Scientist: Our target is a four-helix bundle protein from Chloroflexota, possibly a single domain of it, and the binder is a nanobody.

Target: MLDDAKPIRGYKDLRVYQRSMDLLTPIHQLVLTFPEYEKFALADQMRRAARSVPTNTVEGYSRRSSAKDFKHFLGISMGSANEMVVHLEITHRLGYATYETCATFVEEYDAVGRQLHMLMARWRSDGRPPTSNIEHRASPQ

Starting design: DVQLQESGGGLVQAGGSLRLSCAASGSIDVFNLMGWWRQAPGKEREFVARILEPWLIKLADSVKGRFTISIDSAENTLALQMNRLKPEDTAVYYCFADKRRSYWGQGTQVTVSS

Numbering runs sequentially along each chain, without an antibody scheme. How does the nanobody sit?

Colleague: Every structure and outcome here is computed, so "better" means a higher predicted interface score, never a measured affinity. The binder lies against a mostly helical surface. In CDR1, L33 rests on target E100 and T104. In CDR2, L52, P54 and L56 cover a patch that includes target L23, P26 and F105, while R50 and K58 form salt bridges to target glutamates. In CDR3, D98 reaches target T98 in a loop.

Scientist: The first round is P54V. The binder's proline lies against target T25 and P26. What does valine do?

Colleague: The variant is predicted to bind more weakly, and it has no reliable placement on the target. Valine branches right beside the backbone, which may sit poorly in this part of CDR2. Proline stays.

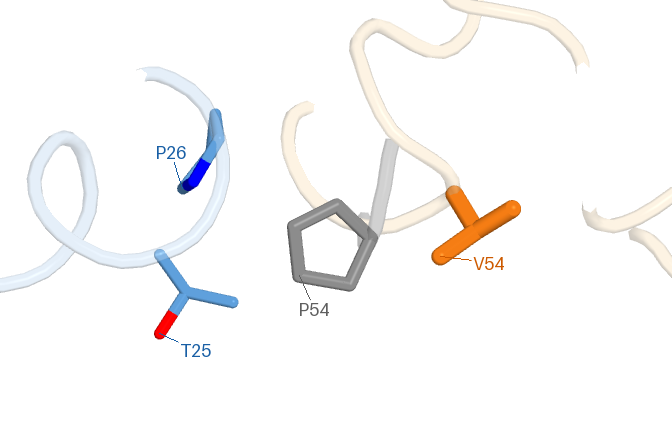
P54V beside target T25 and P26, with the old side chain gray, the new one orange and target residues blue. Dashes in these pictures mark polar contacts in a single prediction; the description keeps to bonds found in a majority of the models.

Scientist: Next is D98S in CDR3, where the aspartate touches and hydrogen-bonds to target T98.

Colleague: The modelled interaction gets stronger. Serine hydrogen-bonds to both target T98 and T101, and contacts appear between binder N32 and target L30, and between binder K99 and target T33. A small, neutral hydroxyl probably suits these threonines better than a negative charge near target E100. D98S enters the working design.

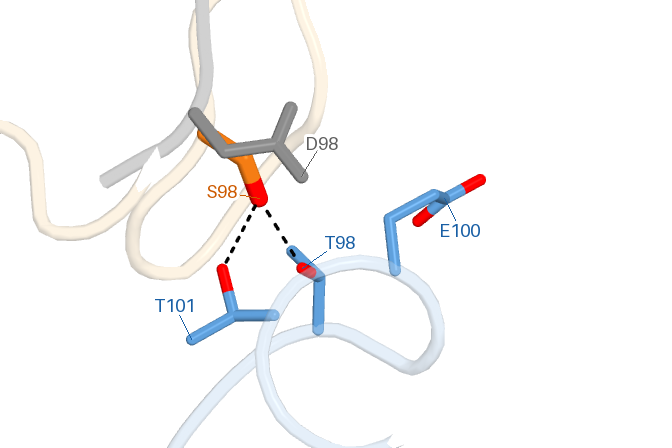
D98S with target T98, E100 and T101.

Scientist: What about L33I? That CDR1 leucine leans on target E100 and T104.

Colleague: It is far inferior by the score, with no dependable pose. The isomers are equally large and similarly hydrophobic, so shape is the likely issue: isoleucine branches closer to the backbone and may not fit the same space. Leucine remains.

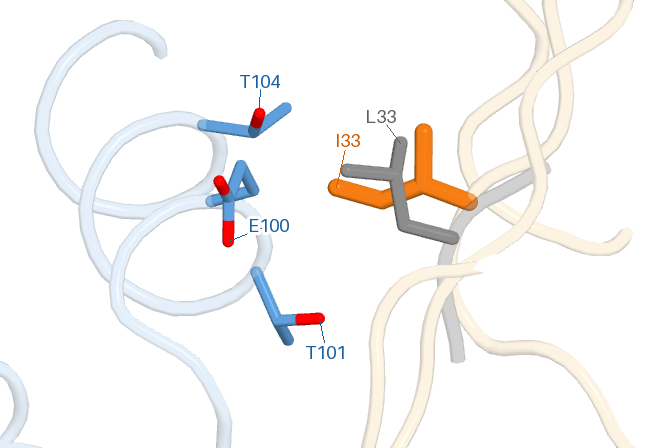
L33I with target E100, T101 and T104.

Scientist: Its neighbor changes in N32H. In the working design, the asparagine contacts target L30 and T101.

Colleague: This is computed to be favorable. Histidine keeps those partners and also reaches target T33, although binder K99 loses its contact with that threonine and binder R100 loses a hydrogen bond to its backbone. A flat, polar ring plausibly suits a site mixing leucine and threonines. N32H is carried forward.

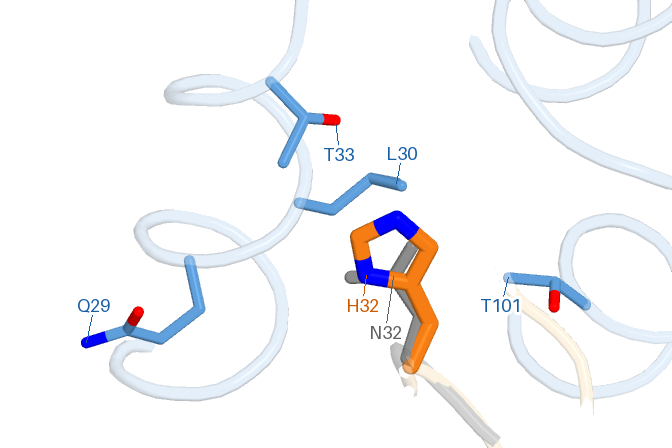
N32H among target Q29, L30, T33 and T101.

Scientist: Now L33R+R50G+P54H. The leucine touches target E100 and T104, the arginine touches T104 and pairs with E107 and E108, and the proline meets T25 and P26.

Colleague: Together they are predicted to diminish binding sharply, and no convincing complex emerges. Losing salt bridges while putting a long, charged side chain in leucine's place could explain it, but we cannot apportion the blame. None is kept.

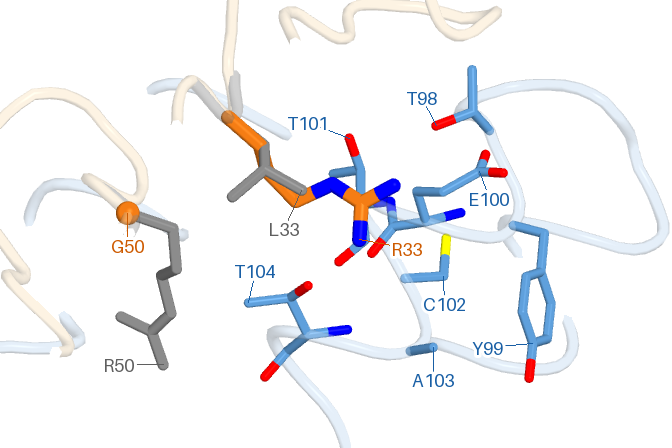
L33R and R50G near target E100, T101 and T104, with the variant laid onto the earlier design's pose.

Scientist: How does L56H fare? This CDR2 leucine sits against target L23, P26 and E108.

Colleague: The modelled interaction gets weaker. Histidine still touches target L23 and E108, and even hydrogen-bonds to the glutamate, but loses target P26. The new bond apparently does not repay the loss of nonpolar coverage, so leucine stays.

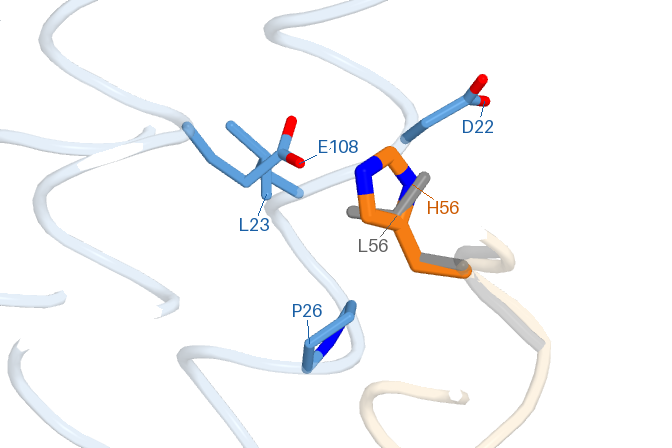
L56H with target D22, L23, P26 and E108.

Scientist: Then comes H32D+W55E+S98N. The histidine contacts target L30, T33 and T101, the CDR2 tryptophan lies on target D22, and the serine hydrogen-bonds to target T98 and T101.

Colleague: That combination is predicted to bind much more weakly, and its position on the target is uncertain. It brings negative charges toward an already acidic face, including a glutamate near target D22. Repulsion is plausible, though no substitution is isolated. The working design is unchanged.

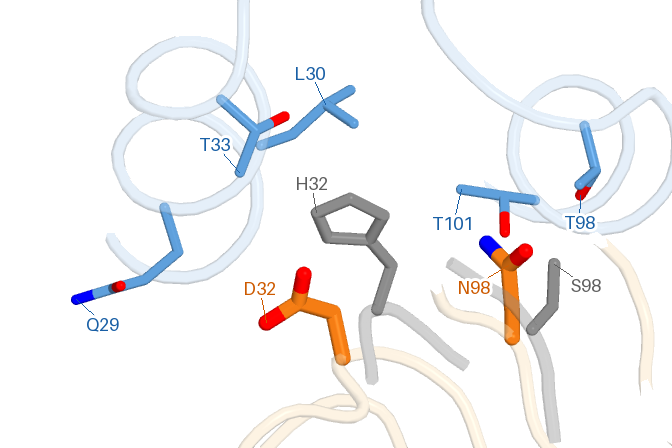
H32D and S98N near target L30, T33, T98 and T101, with the variant superimposed on the earlier design's pose.

Scientist: And H32R+L52H+R101F? The histidine has those same partners, the CDR2 leucine rests on target T104 and F105, and the CDR3 arginine only grazes target T98.

Colleague: The set is computed to be strongly unfavorable and yields no trustworthy pose. A polar ring may suit target F105 poorly, or arginine may crowd the histidine's site, but this round cannot separate the causes. All three are dropped.

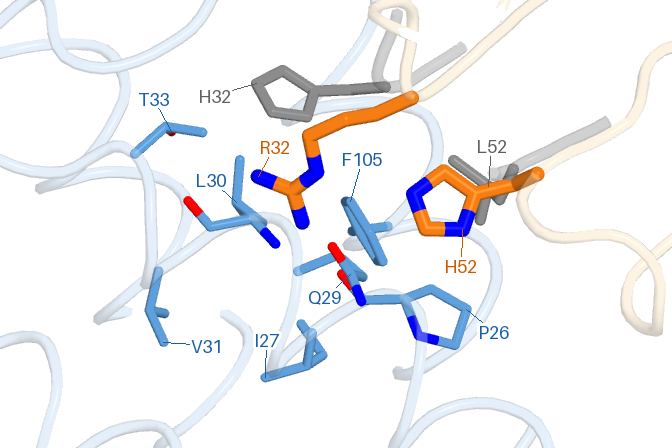
L52H and H32R near target P26, L30, T33 and F105, with the variant overlaid on the earlier design's pose.

Scientist: What happens with L52T alone, at that contact with target T104 and F105?

Colleague: Predicted binding is far weaker, with no settled binding mode. Threonine is shorter and more polar, so it probably cannot cover the target's phenylalanine as leucine does. We keep leucine.

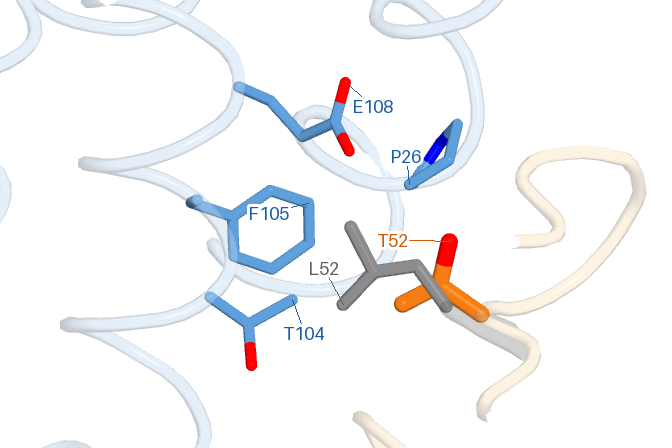
L52T with target P26, T104, F105 and E108.

Scientist: L52F puts an aromatic ring where the leucine meets those same target residues. What follows?

Colleague: This too is far inferior by the score, and the complex is again poorly defined. Hydrophobicity alone seems insufficient. With both a smaller and a larger side chain disfavored, I infer a snug site that matches leucine's size and shape, and L52 stays.

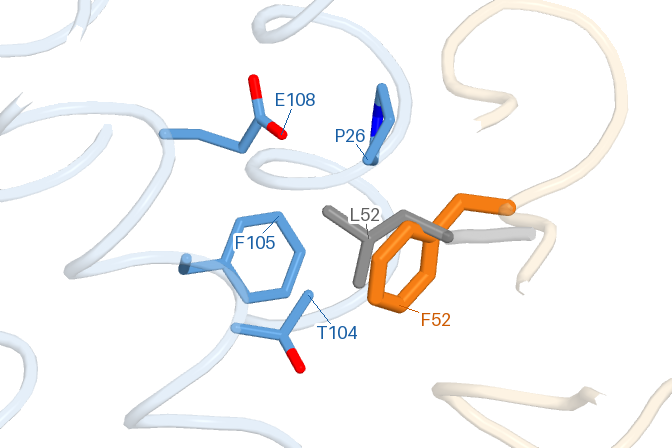
L52F with target P26, T104, F105 and E108.

Scientist: Consider F31M+S98N+R101G. The CDR1 phenylalanine has no consistent target contact, the serine bonds to target T98 and T101, and the arginine brushes target T98.

Colleague: The modelled interaction gets much weaker, leaving no credible pose, and the set is discarded. S98N is a suspect, since it replaces a hydrogen-bonding residue and appears in another unfavorable combination. It is never tested alone, though, and the other substitutions could alter the loops' shapes.

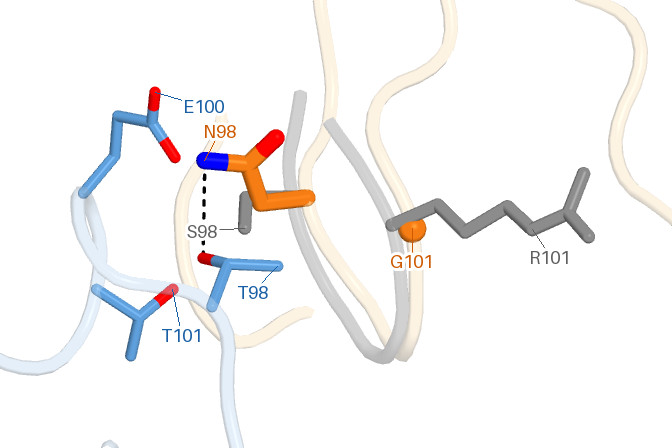
S98N and R101G with target T98, E100 and T101.

Scientist: F96Y adds a hydroxyl to a CDR3 ring that lies against target E100. How does that go?

Colleague: It is predicted to diminish binding. Tyrosine keeps the contact, and binder S98 settles against target T98, but the salt bridge from binder R50 to target E107 disappears. The hydroxyl may shift the fit slightly without gaining a hydrogen bond to the target. Phenylalanine is retained.

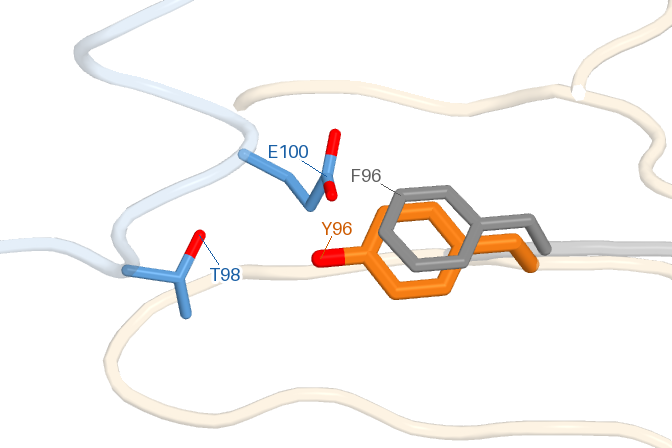
F96Y with target T98 and E100.

Scientist: In CDR2, E53G removes a glutamate that only skims target P26 and Q29.

Colleague: The variant is predicted to bind more tightly, and E53G joins the working design. Glycine has just a faint contact with target P26, so contacts do not explain the gain. Shedding negative charge near an acidic target, or freeing the loop's backbone, might help.

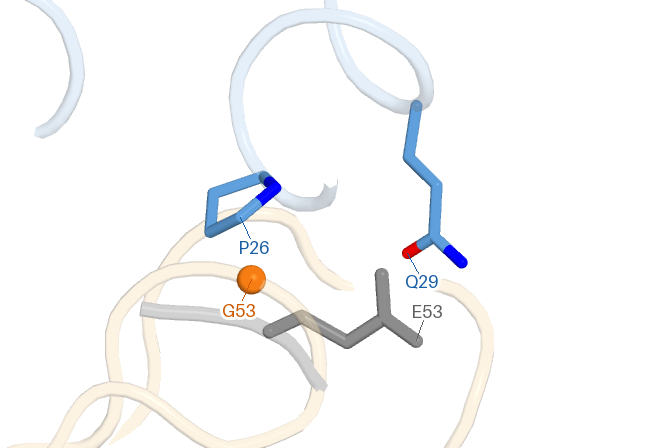
E53G with target P26 and Q29.

Scientist: Next door is P54G. The proline now rests on target T25, P26 and Q29.

Colleague: The score is essentially unchanged, so proline stays in the working design. Glycine merely grazes target Q29, suggesting that the ring's contacts are dispensable in this version of the loop. Valine's earlier penalty may therefore reflect an awkward fit more than the loss of proline.

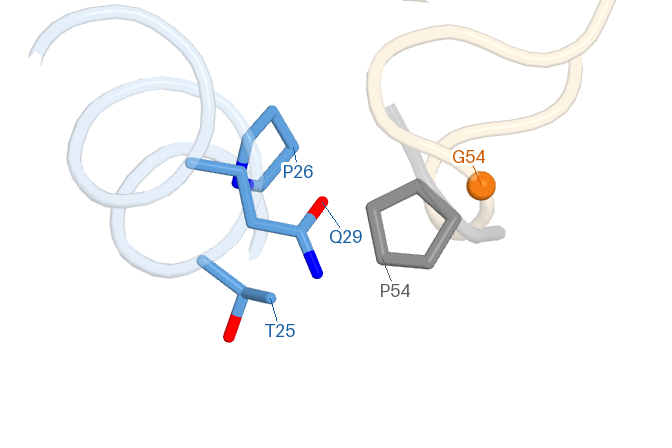
P54G with target T25, P26 and Q29.

Scientist: What of V30D, at a CDR1 position with no persistent target contact?

Colleague: Predicted binding stays about level, and the substitution is not adopted. Aspartate makes no lasting contact either, so its charge is probably too far from the target to matter.

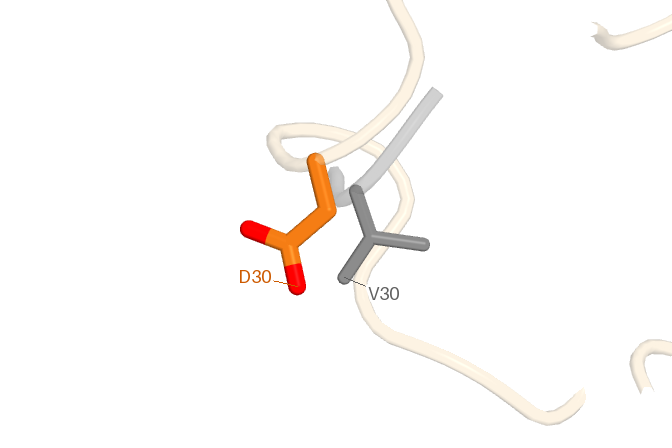
V30D, with no target residue close enough to be drawn.

Scientist: Now P54G+W55T+R101S. The proline meets target T25, P26 and Q29, the tryptophan lies on target D22, and the arginine just reaches target T98.

Colleague: This combination is superior by the score, and all three are carried forward. Glycine has no stable target contact, threonine lightly touches target T25 and P26, and serine still grazes target T98. Those sparse contacts do not account for the improvement, though smaller side chains may let the loops settle more easily. P54G alone is neutral, which points to W55T, R101S or the combination without singling one out.

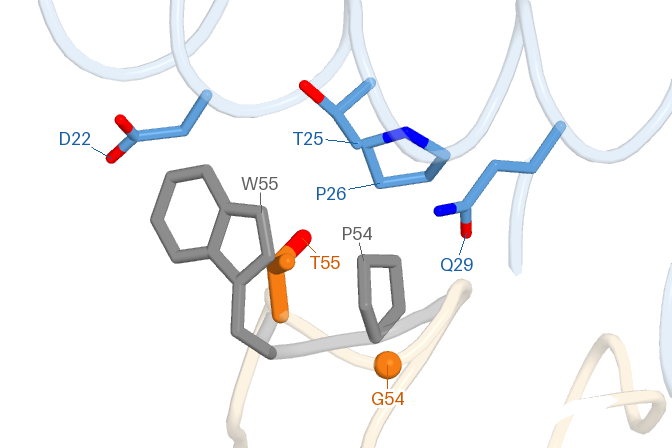
P54G and W55T with target D22, T25, P26 and Q29.

Scientist: R50T replaces the CDR2 arginine that touches target T104 and forms salt bridges with E107 and E108. What is the result?

Colleague: It is computed to be unfavorable. Threonine loses steady contact with the target. Binder H32 gains a contact with target A97, and binder R100 with target Y96, but these apparently cannot replace a long, positive side chain reaching the glutamates. Arginine stays.

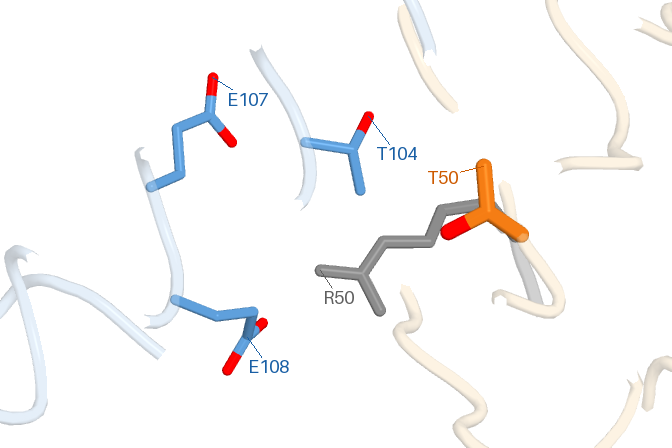
R50T with target T104, E107 and E108.

Scientist: Which design comes out best overall?

Colleague: The one carrying N32H+E53G+P54G+W55T+D98S+R101S. It is predicted to bind far more tightly than the start, and its interface is modelled with confidence.

Final design: DVQLQESGGGLVQAGGSLRLSCAASGSIDVFHLMGWWRQAPGKEREFVARILGGTLIKLADSVKGRFTISIDSAENTLALQMNRLKPEDTAVYYCFASKRSSYWGQGTQVTVSS

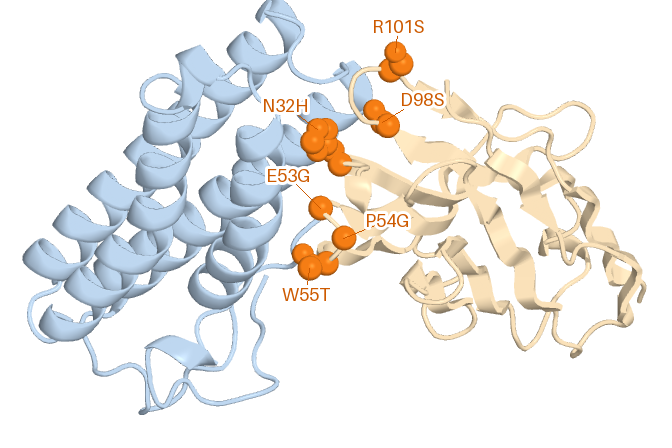
The whole final complex, with the target pale blue, the binder pale orange and side chains that differ from the start as orange spheres.

Scientist: So what does this target want from a binder?

Colleague: The predictions favor closely fitted nonpolar side chains: binder L33 against target E100 and T104, L52 against target T104 and F105, L56 against target L23 and E108, and F96 against target E100. They also favor positive charge facing the acidic helix, with binder R50 pairing with target E107 and E108. Binder K58 pairs with E107 too, though it is never varied.

Around the target's threonines, compact polar residues score well. Binder H32 touches target L30 and T101 and, in the final model, hydrogen-bonds to target T33. Binder S98 bonds to target T98 and T101, and binder S102, also untested, to target E100. Small residues at binder positions 53 to 55 are favored as a group, despite making little contact.

The predictions argue against reshaping the leucines at binder positions 33 and 52, even conservatively, against valine at 54, against more polar replacements at 56 and 96, and against shortening R50. More tentatively, they favor keeping negative charges off the part of the binder that faces this acidic surface.